Designing a minibinder against a DUF1540 protein

The target is a DUF1540 domain-containing protein from Eubacteriales. Its binding site is mostly loops, with a little strand and helix, and an 89-residue minibinder meets it with two helices. All structures and binding outcomes here are computed predictions, and none comes from an assay.

Target sequence: MPKLRCTVTNCSYNKEDYCSLNYIEIDGNGKQATNVEDTCCANFDSTEYTLSNQEHMAQAVVDIKCTADNCIFNHHTECHAEEVGVAGASTCTCSHDTQCGTFRCGRS

Starting binder: NFLKMLKLKKQINQIQDKYQNIFHAEKRALEKKFRKILYEVKNSGVLSEEEYQRFAAMESEKHKKELHEIYMRTKKEMLKEIAELIASN

This is the structural model for those sequences.
Amino acid sequence: MPKLRCTVTNCSYNKEDYCSLNYIEIDGNGKQATNVEDTCCANFDSTEYTLSNQEHMAQAVVDIKCTADNCIFNHHTECHAEEVGVAGASTCTCSHDTQCGTFRCGRS
Amino acid sequence: NFLKMLKLKKQINQIQDKYQNIFHAEKRALEKKFRKILYEVKNSGVLSEEEYQRFAAMESEKHKKELHEIYMRTKKEMLKEIAELIASN
Repeated sequence: MPKLRCTVTNCSYNKEDYCSLNYIEIDGNGKQATNVEDTCCANFDSTEYTLSNQEHMAQAVVDIKCTADNCIFNHHTECHAEEVGVAGASTCTCSHDTQCGTFRCGRS
Repeated sequence: NFLKMLKLKKQINQIQDKYQNIFHAEKRALEKKFRKILYEVKNSGVLSEEEYQRFAAMESEKHKKELHEIYMRTKKEMLKEIAELIASN
């Protein structure tokens, strides 16, 4: 399971740049992603849109499902990278404002 | 009494969690639709890079408005269910 760090500090699940989810999905739309901007964290949830008051605890490792089939770390929709970085501004408003900064296309 | 208050708080939390899950499901469906449209248009080759960026910006604004509308509707339904719970106690 990858170590996950995330710069999206206005996500409900972000705790000191760690994610409080045990499981996330990275959407890369199959084999068509060519760079990090073509990927996103599908689980991003803005603190603006929170309906639940449950407390969240940081997780050092997170289970990552990924639909970027052409990423060199993707093995049968599972991320096998040792470390994954999710990137985005603290002003992200939706999932597509985020990206997987670890994505690496295996096609040349 | 104290036990009745704890039970009510737990029921409210369950309602909040229920609607959080409903919102997440609708948000994910909306994001998937949005990304599919952008990807299909980009890969079609019909638009120049500048034209695509303008199209993507317009679609992004539409997506954010739709997401906000889903949030407001879901929150309203949640608050209504909480109010009904409180009124029945």

Each candidate changes the parent, the best design so far, and is compared with it. Changes always refer to binder residues.

1. K42, on helix 1, forms a salt bridge with target D38. Is K42Y predicted to bind better, worse or the same? About the same, so the parent stays. Tyrosine finds no lasting contact, which suggests the bridge contributes little.

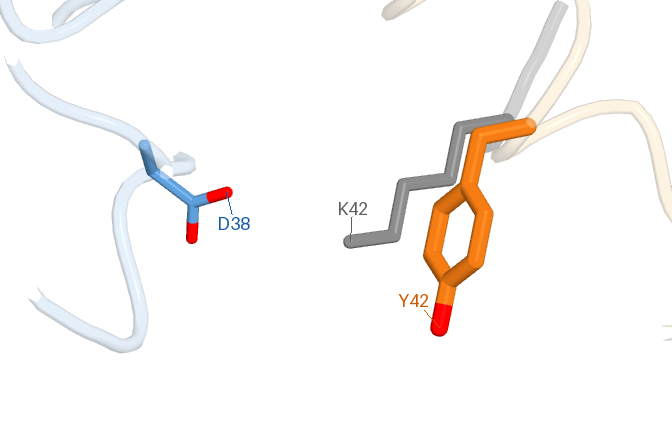
K42Y beside target D38, with the old side chain gray, the new one orange and target residues blue. These views use one predicted model apiece and draw its polar contacts as dashes; only those that persist from model to model count as bonds in the text.

2. Binder D17 and S60 hydrogen-bond to target S52 and H96, R28 pairs with target E25, and Y71 rests on target Y49 and L51. Does D17Y/R28Y/S60Y/Y71L make the modelled association less stable? Yes, it does. Y28 and Y60 find hydrogen bonds and L71 still packs, but Y17 loses touch and neighboring bonds to target S52 and Y49 disappear. Those losses may outweigh the gains.

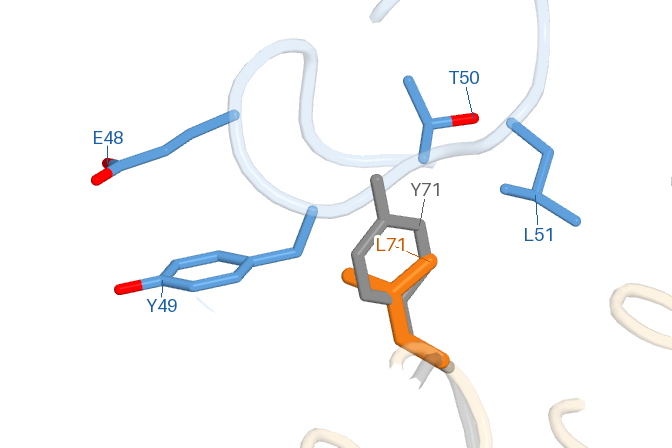
Y71L with target E48, Y49, T50 and L51.

3. Binder R35 bonds to target D27 and D38, while L67, T74 and K75 on helix 2 lie against target Y49 or L51. Before we order R35I/L67M/T74S/K75M, is it predicted to hurt binding? Yes, binding suffers. Both methionines keep packing, but I35 and S74 only graze the target, so the shorter side chains may leave gaps.

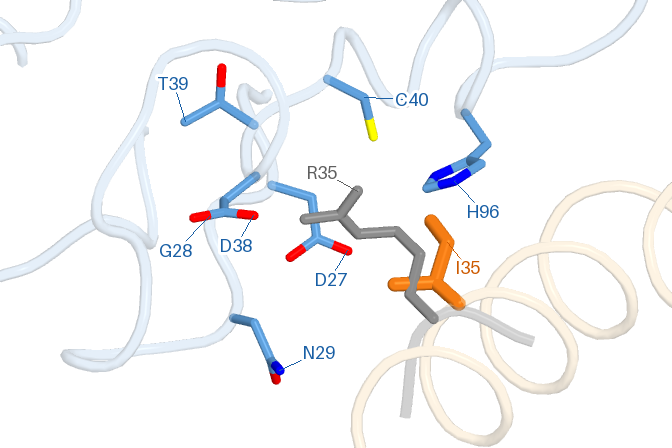
R35I with target D27, D38, C40 and H96.

4. Along with R35 and Y71, take binder Y39, against target N29 and Q32, and N43, which just brushes target Q32. Would you expect R35K/Y39Q/N43K/Y71V to loosen the hold? Yes, the predicted hold loosens greatly. The model cannot place this binder reliably, so losing two aromatic rings is only a possible cause.

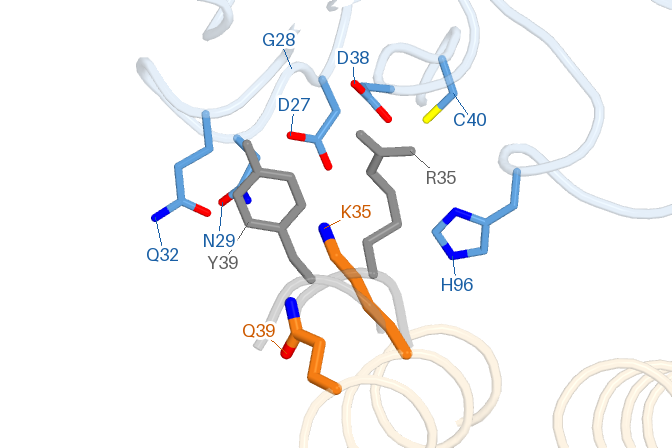
R35K and Y39Q with target D27, N29, Q32 and D38.

5. Now consider R35 alone, with its salt bridge to target D27. Is R35Y better, worse or the same? The same, by prediction, and the parent stays. Tyrosine lies against target N29 and H96, while binder R28 takes over the bridge to D27. Arginine seems replaceable at 35, at least by another large side chain.

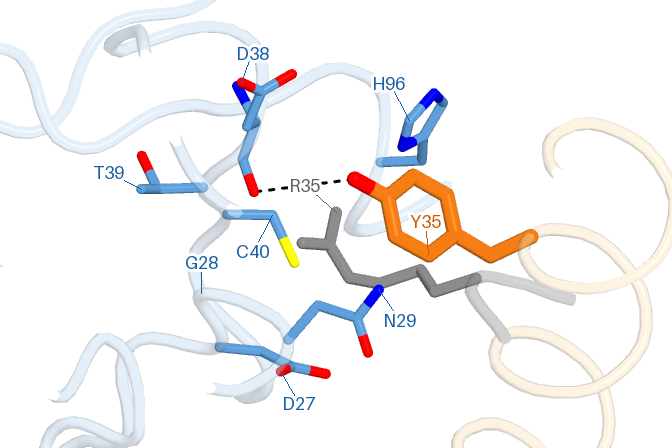
R35Y with target D27, N29, D38 and H96.

6. Binder N13, on helix 1, has no regular partner on the target. Does N13L destabilize the association? No, predicted stability is about the same. Leucine also finds no partner, so its added hydrophobic surface probably goes unused.

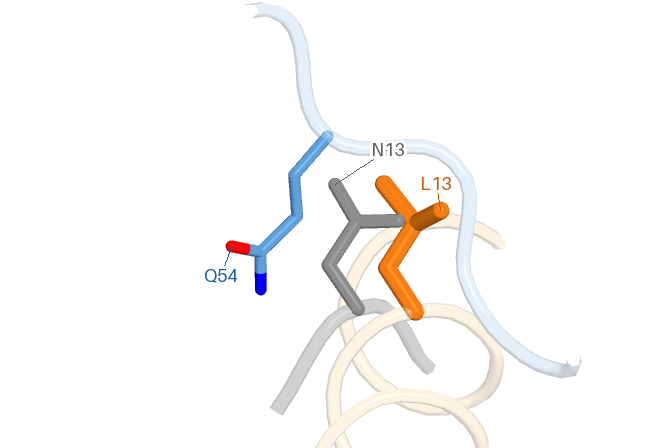
N13L near target Q54.

7. H24, on helix 1, packs against target D45 and hydrogen-bonds to it. Before H24R goes on the order sheet, does it hurt binding? No, it is predicted to help, and this becomes the parent. Arginine forms a salt bridge with D45 and a hydrogen bond to target Y13. Its length and dependable positive charge probably suit this acidic spot.

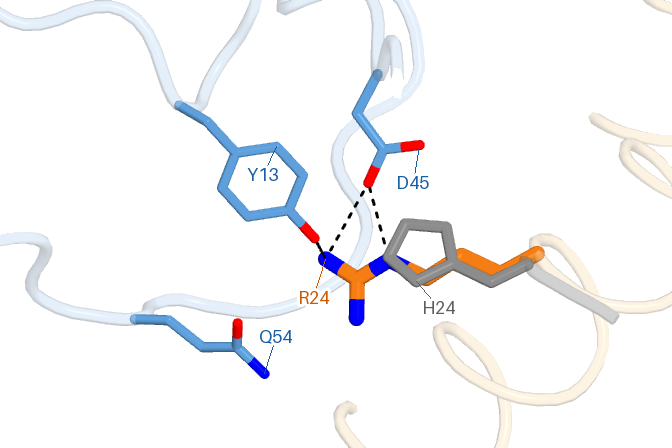
H24R with target Y13, D45 and Q54.

8. Binder R24 and K27 both pair with target D45, E31 meets target S95 and H96, and S60 bonds to that H96. Would you expect R24H/K27R/E31D/S60K to loosen the hold? No, the modelled hold is essentially unchanged, and the parent stays. H24 gives up the bridge, but R27 keeps its own and adds hydrogen bonds, D31 settles against target C94 and S95, and K60 pairs with target D97. Gains and losses may cancel.

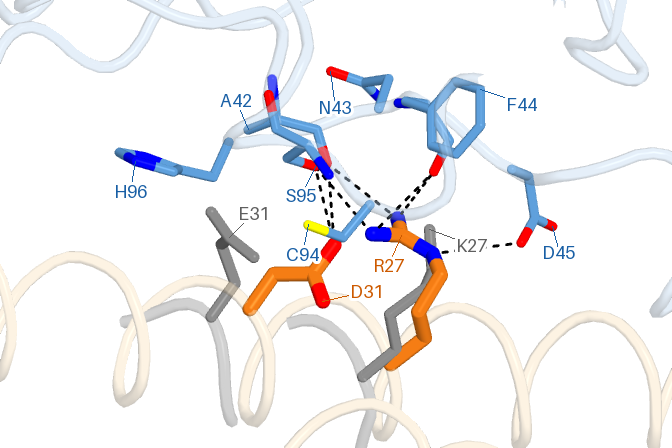
K27R and E31D with target A42, F44, D45, C94 and S95.

9. Binder M72, on helix 2, makes no consistent target contact. Is M72E predicted to be better, worse or the same? About the same. Glutamate also stays clear of the target, and some hydrogen bonds around target S95 and H96 rearrange to no evident effect.

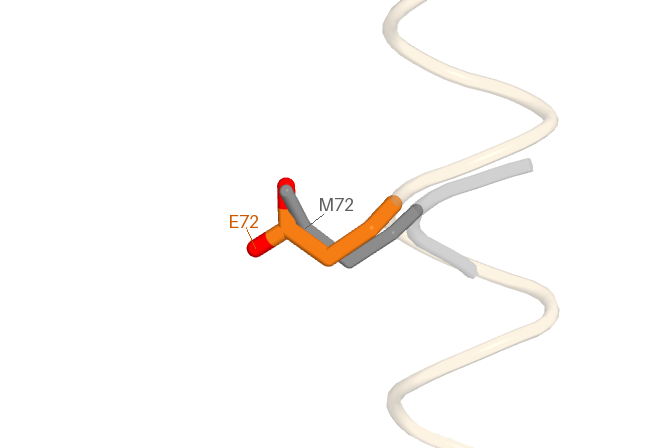
M72E, with no target residue near enough to draw.

10. Q20, on helix 1, hydrogen-bonds to the backbone of target L51 and S52 and packs against L51. Does Q20Y make the association less stable? Yes, much less stable in the prediction. Tyrosine bonds to target Y13 instead, and binder Q16 loses target S52. A bulky ring probably cannot replace an amide that can both donate and accept hydrogen bonds along an exposed backbone.

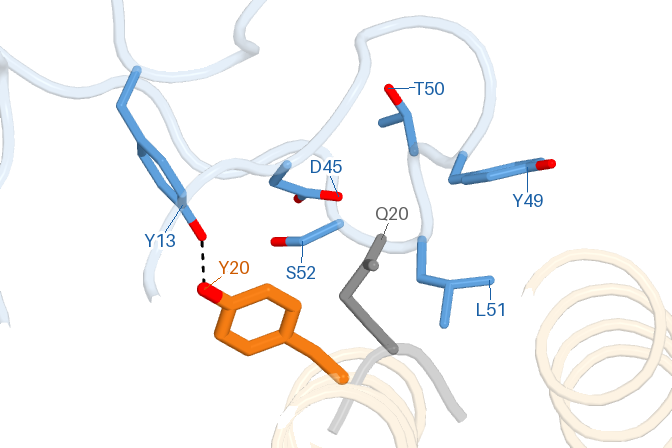
Q20Y with target Y13, L51 and S52.

11. Binder K27 and K64 pair with target D45 and D97, E31 meets target S95 and H96, and Y71 covers target Y49 and L51. Before we order K27H/E31D/K64L/Y71L, does it hurt binding? Yes, predicted binding suffers. D31 sits against target C94 and S95, but H27 and L64 form no salt bridges, and L71 reaches only Y49. Any of these losses could be responsible.

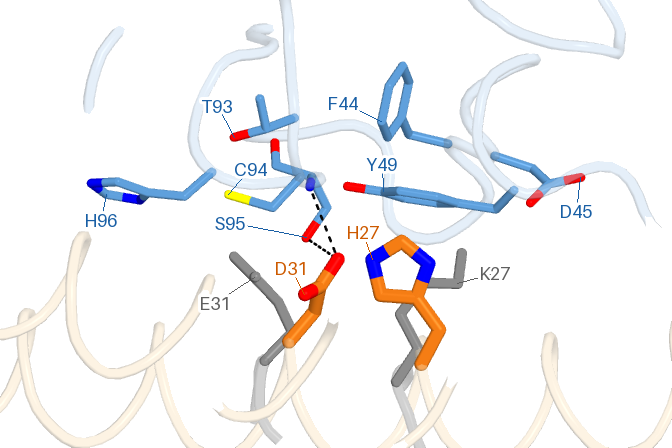
E31D and K27H with target F44, D45, Y49, C94 and S95.

12. Binder Q20 holds the target's L51 and S52 backbone, E31 meets its H96, K64 its D97, and L67 its Y49. Would you expect Q20P/E31P/K64N/L67Q to loosen the hold? Yes, the computed hold is far looser. No trustworthy arrangement of the complex emerges. Proline lacks the backbone hydrogen a helix needs, so two of them may distort helix 1.

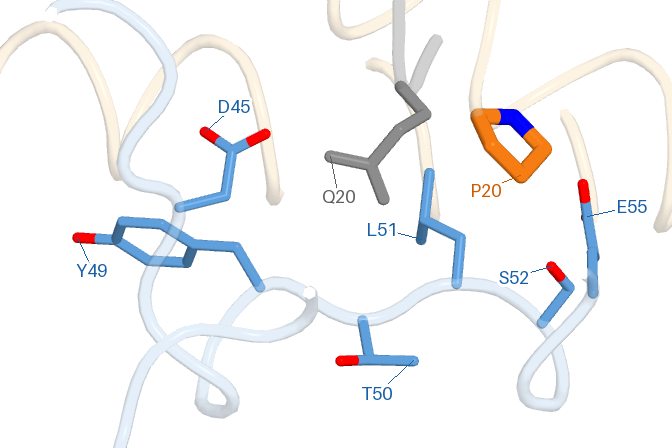
Q20P with target Y49, T50, L51 and S52.

13. On helix 1, N13 and K33 have no target partner, N43 skims target Q32, and E31 bonds to target H96. Is N13D/E31D/K33E/N43D better, worse or the same? Better, by prediction, and all four changes pass to the new parent. Only D31 touches the target, packing against C94 and S95 and bonding to S95, while binder Q20 gains a bond to the target's Y49 backbone. The shorter acid may seat the helix better, but this candidate cannot separate the changes.

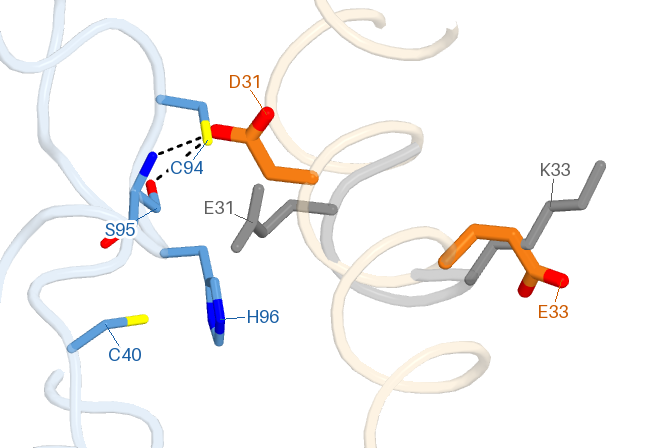
E31D and K33E with target C40, C94, S95 and H96.

14. Binder E40, on helix 1, does not engage the target. Does E40K make the association less stable? No, modelled stability is about the same. Lysine does not engage it either, which probably explains why reversing the charge matters so little.

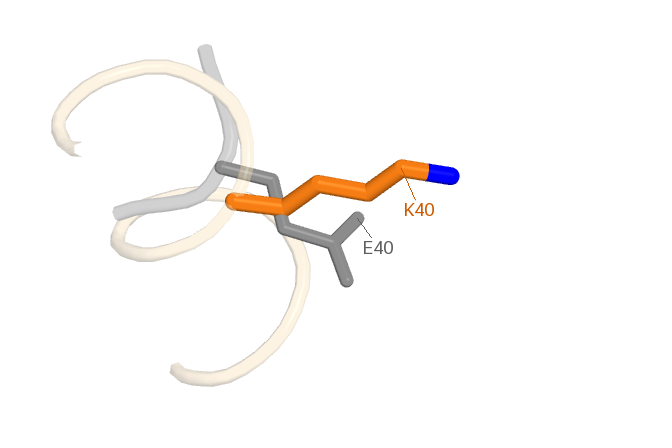
E40K, with no target residue close enough to show.

15. L67, on helix 2, packs against target Y49. Before we order L67A, does it hurt binding? No, it is predicted to help, and we have a new parent. Alanine still touches Y49, while binder K27 shifts its backbone hydrogen bond from target F44 to T93. The smaller side chain may let the surfaces settle together more comfortably.

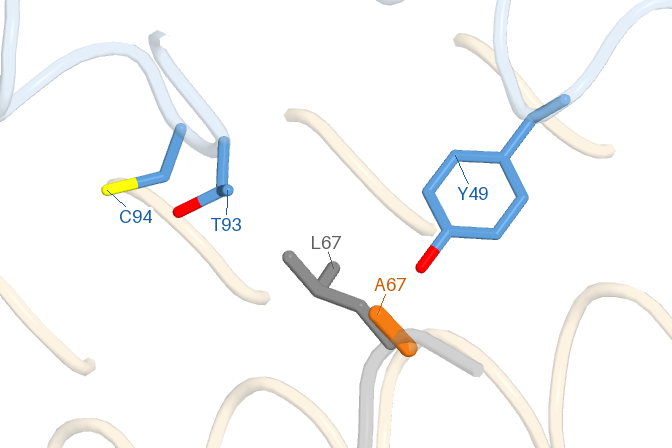
L67A with target Y49, T93 and C94.

16. Binder N21 grazes target Q54, R24 engages target Y13, D45 and Q54, F34 lies on target C94 and H96, and A67 touches target Y49. Would you expect N21Q/R24V/F34V/A67W to loosen the hold? Yes, the predicted hold loosens greatly. Q21 and V34 make no lasting contact, V24 hardly reaches D45, and W67 still meets Y49. Losing arginine's bonds and adding bulk at 67 both fit earlier results, though neither is isolated here.

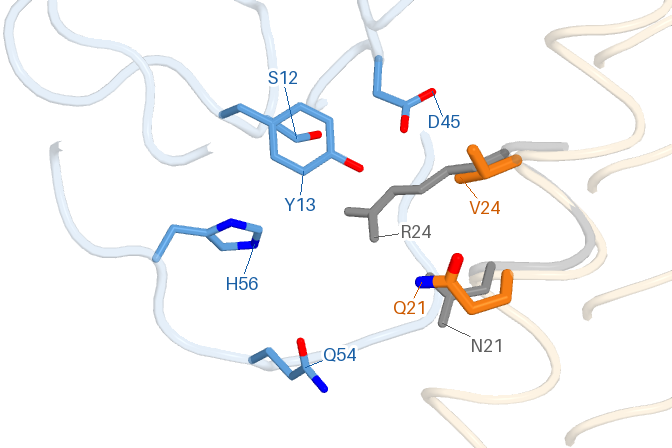
R24V and N21Q with target Y13, D45 and Q54.

17. V46, in a binder loop, has no steady contact with the target. Is V46K predicted to be better, worse or the same? About the same. Lysine gains no contact, so the position probably lies too far away to matter.

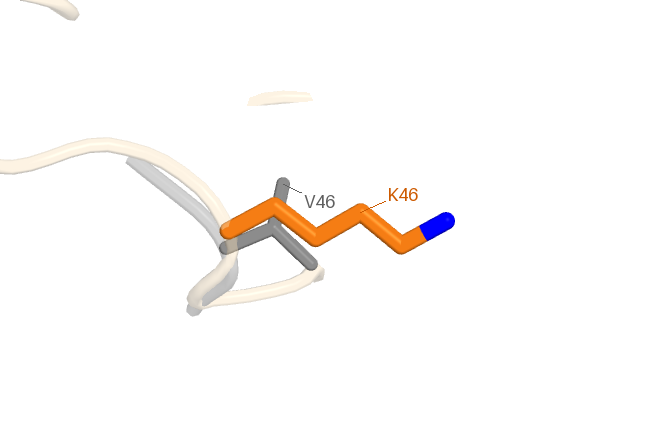
V46K, with no target residue within drawing range.

18. Binder D31 packs against target C94 and S95 and bonds to the S95 backbone. Does D31E make the association less stable? Yes, predicted stability falls, and the parent stays. Glutamate keeps those contacts and even adds a hydrogen bond to S95, but binder K27, F34 and R35 lose contacts with target T93, C94 and D38, respectively. The extra methylene may push its neighbors out of place, which supports a role for aspartate in candidate 13.

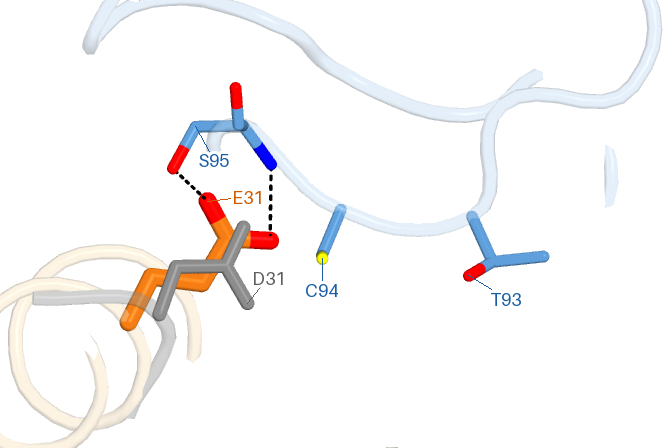
D31E with target T93, C94 and S95.

The best design is candidate 15, which carries N13D/H24R/E31D/K33E/N43D/L67A. It is predicted to bind far better than the start, with a confidently modelled interface.

Final binder: NFLKMLKLKKQIDQIQDKYQNIFRAEKRALDKEFRKILYEVKDSGVLSEEEYQRFAAMESEKHKKEAHEIYMRTKKEMLKEIAELIASN

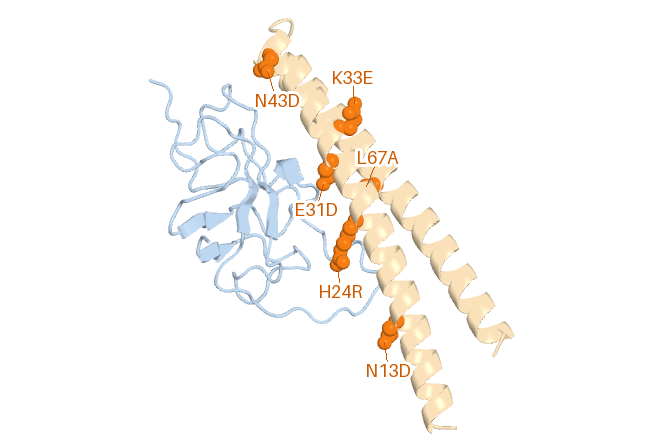
The final complex, with the target pale blue, the binder pale orange and side chains that differ from the start as orange spheres.

So what does this target want? On binder helix 1, the predictions favor glutamine at 20 for the target backbone from Y49 to S52, and long, positive arginine at 24 for target D45, Y13 and Q54. They favor short aspartate at 31 against target C94 and S95, at least in the final setting. Binder F34 and R35 pack around target H96, and tyrosine was tolerated at 35 in the starting design.

On helix 2, the predictions favor small alanine at 67 beside target Y49, with binder Y71, K75 and M78 covering target L51. Every candidate that replaces Y71 fares worse, though always with other changes present. Single changes at binder positions 13, 40, 42, 46 and 72 make little difference. The predictions argue against tyrosine at 20 and glutamate at 31 and, less directly, against prolines in helix 1, valine at 24 or 34, and tryptophan at 67.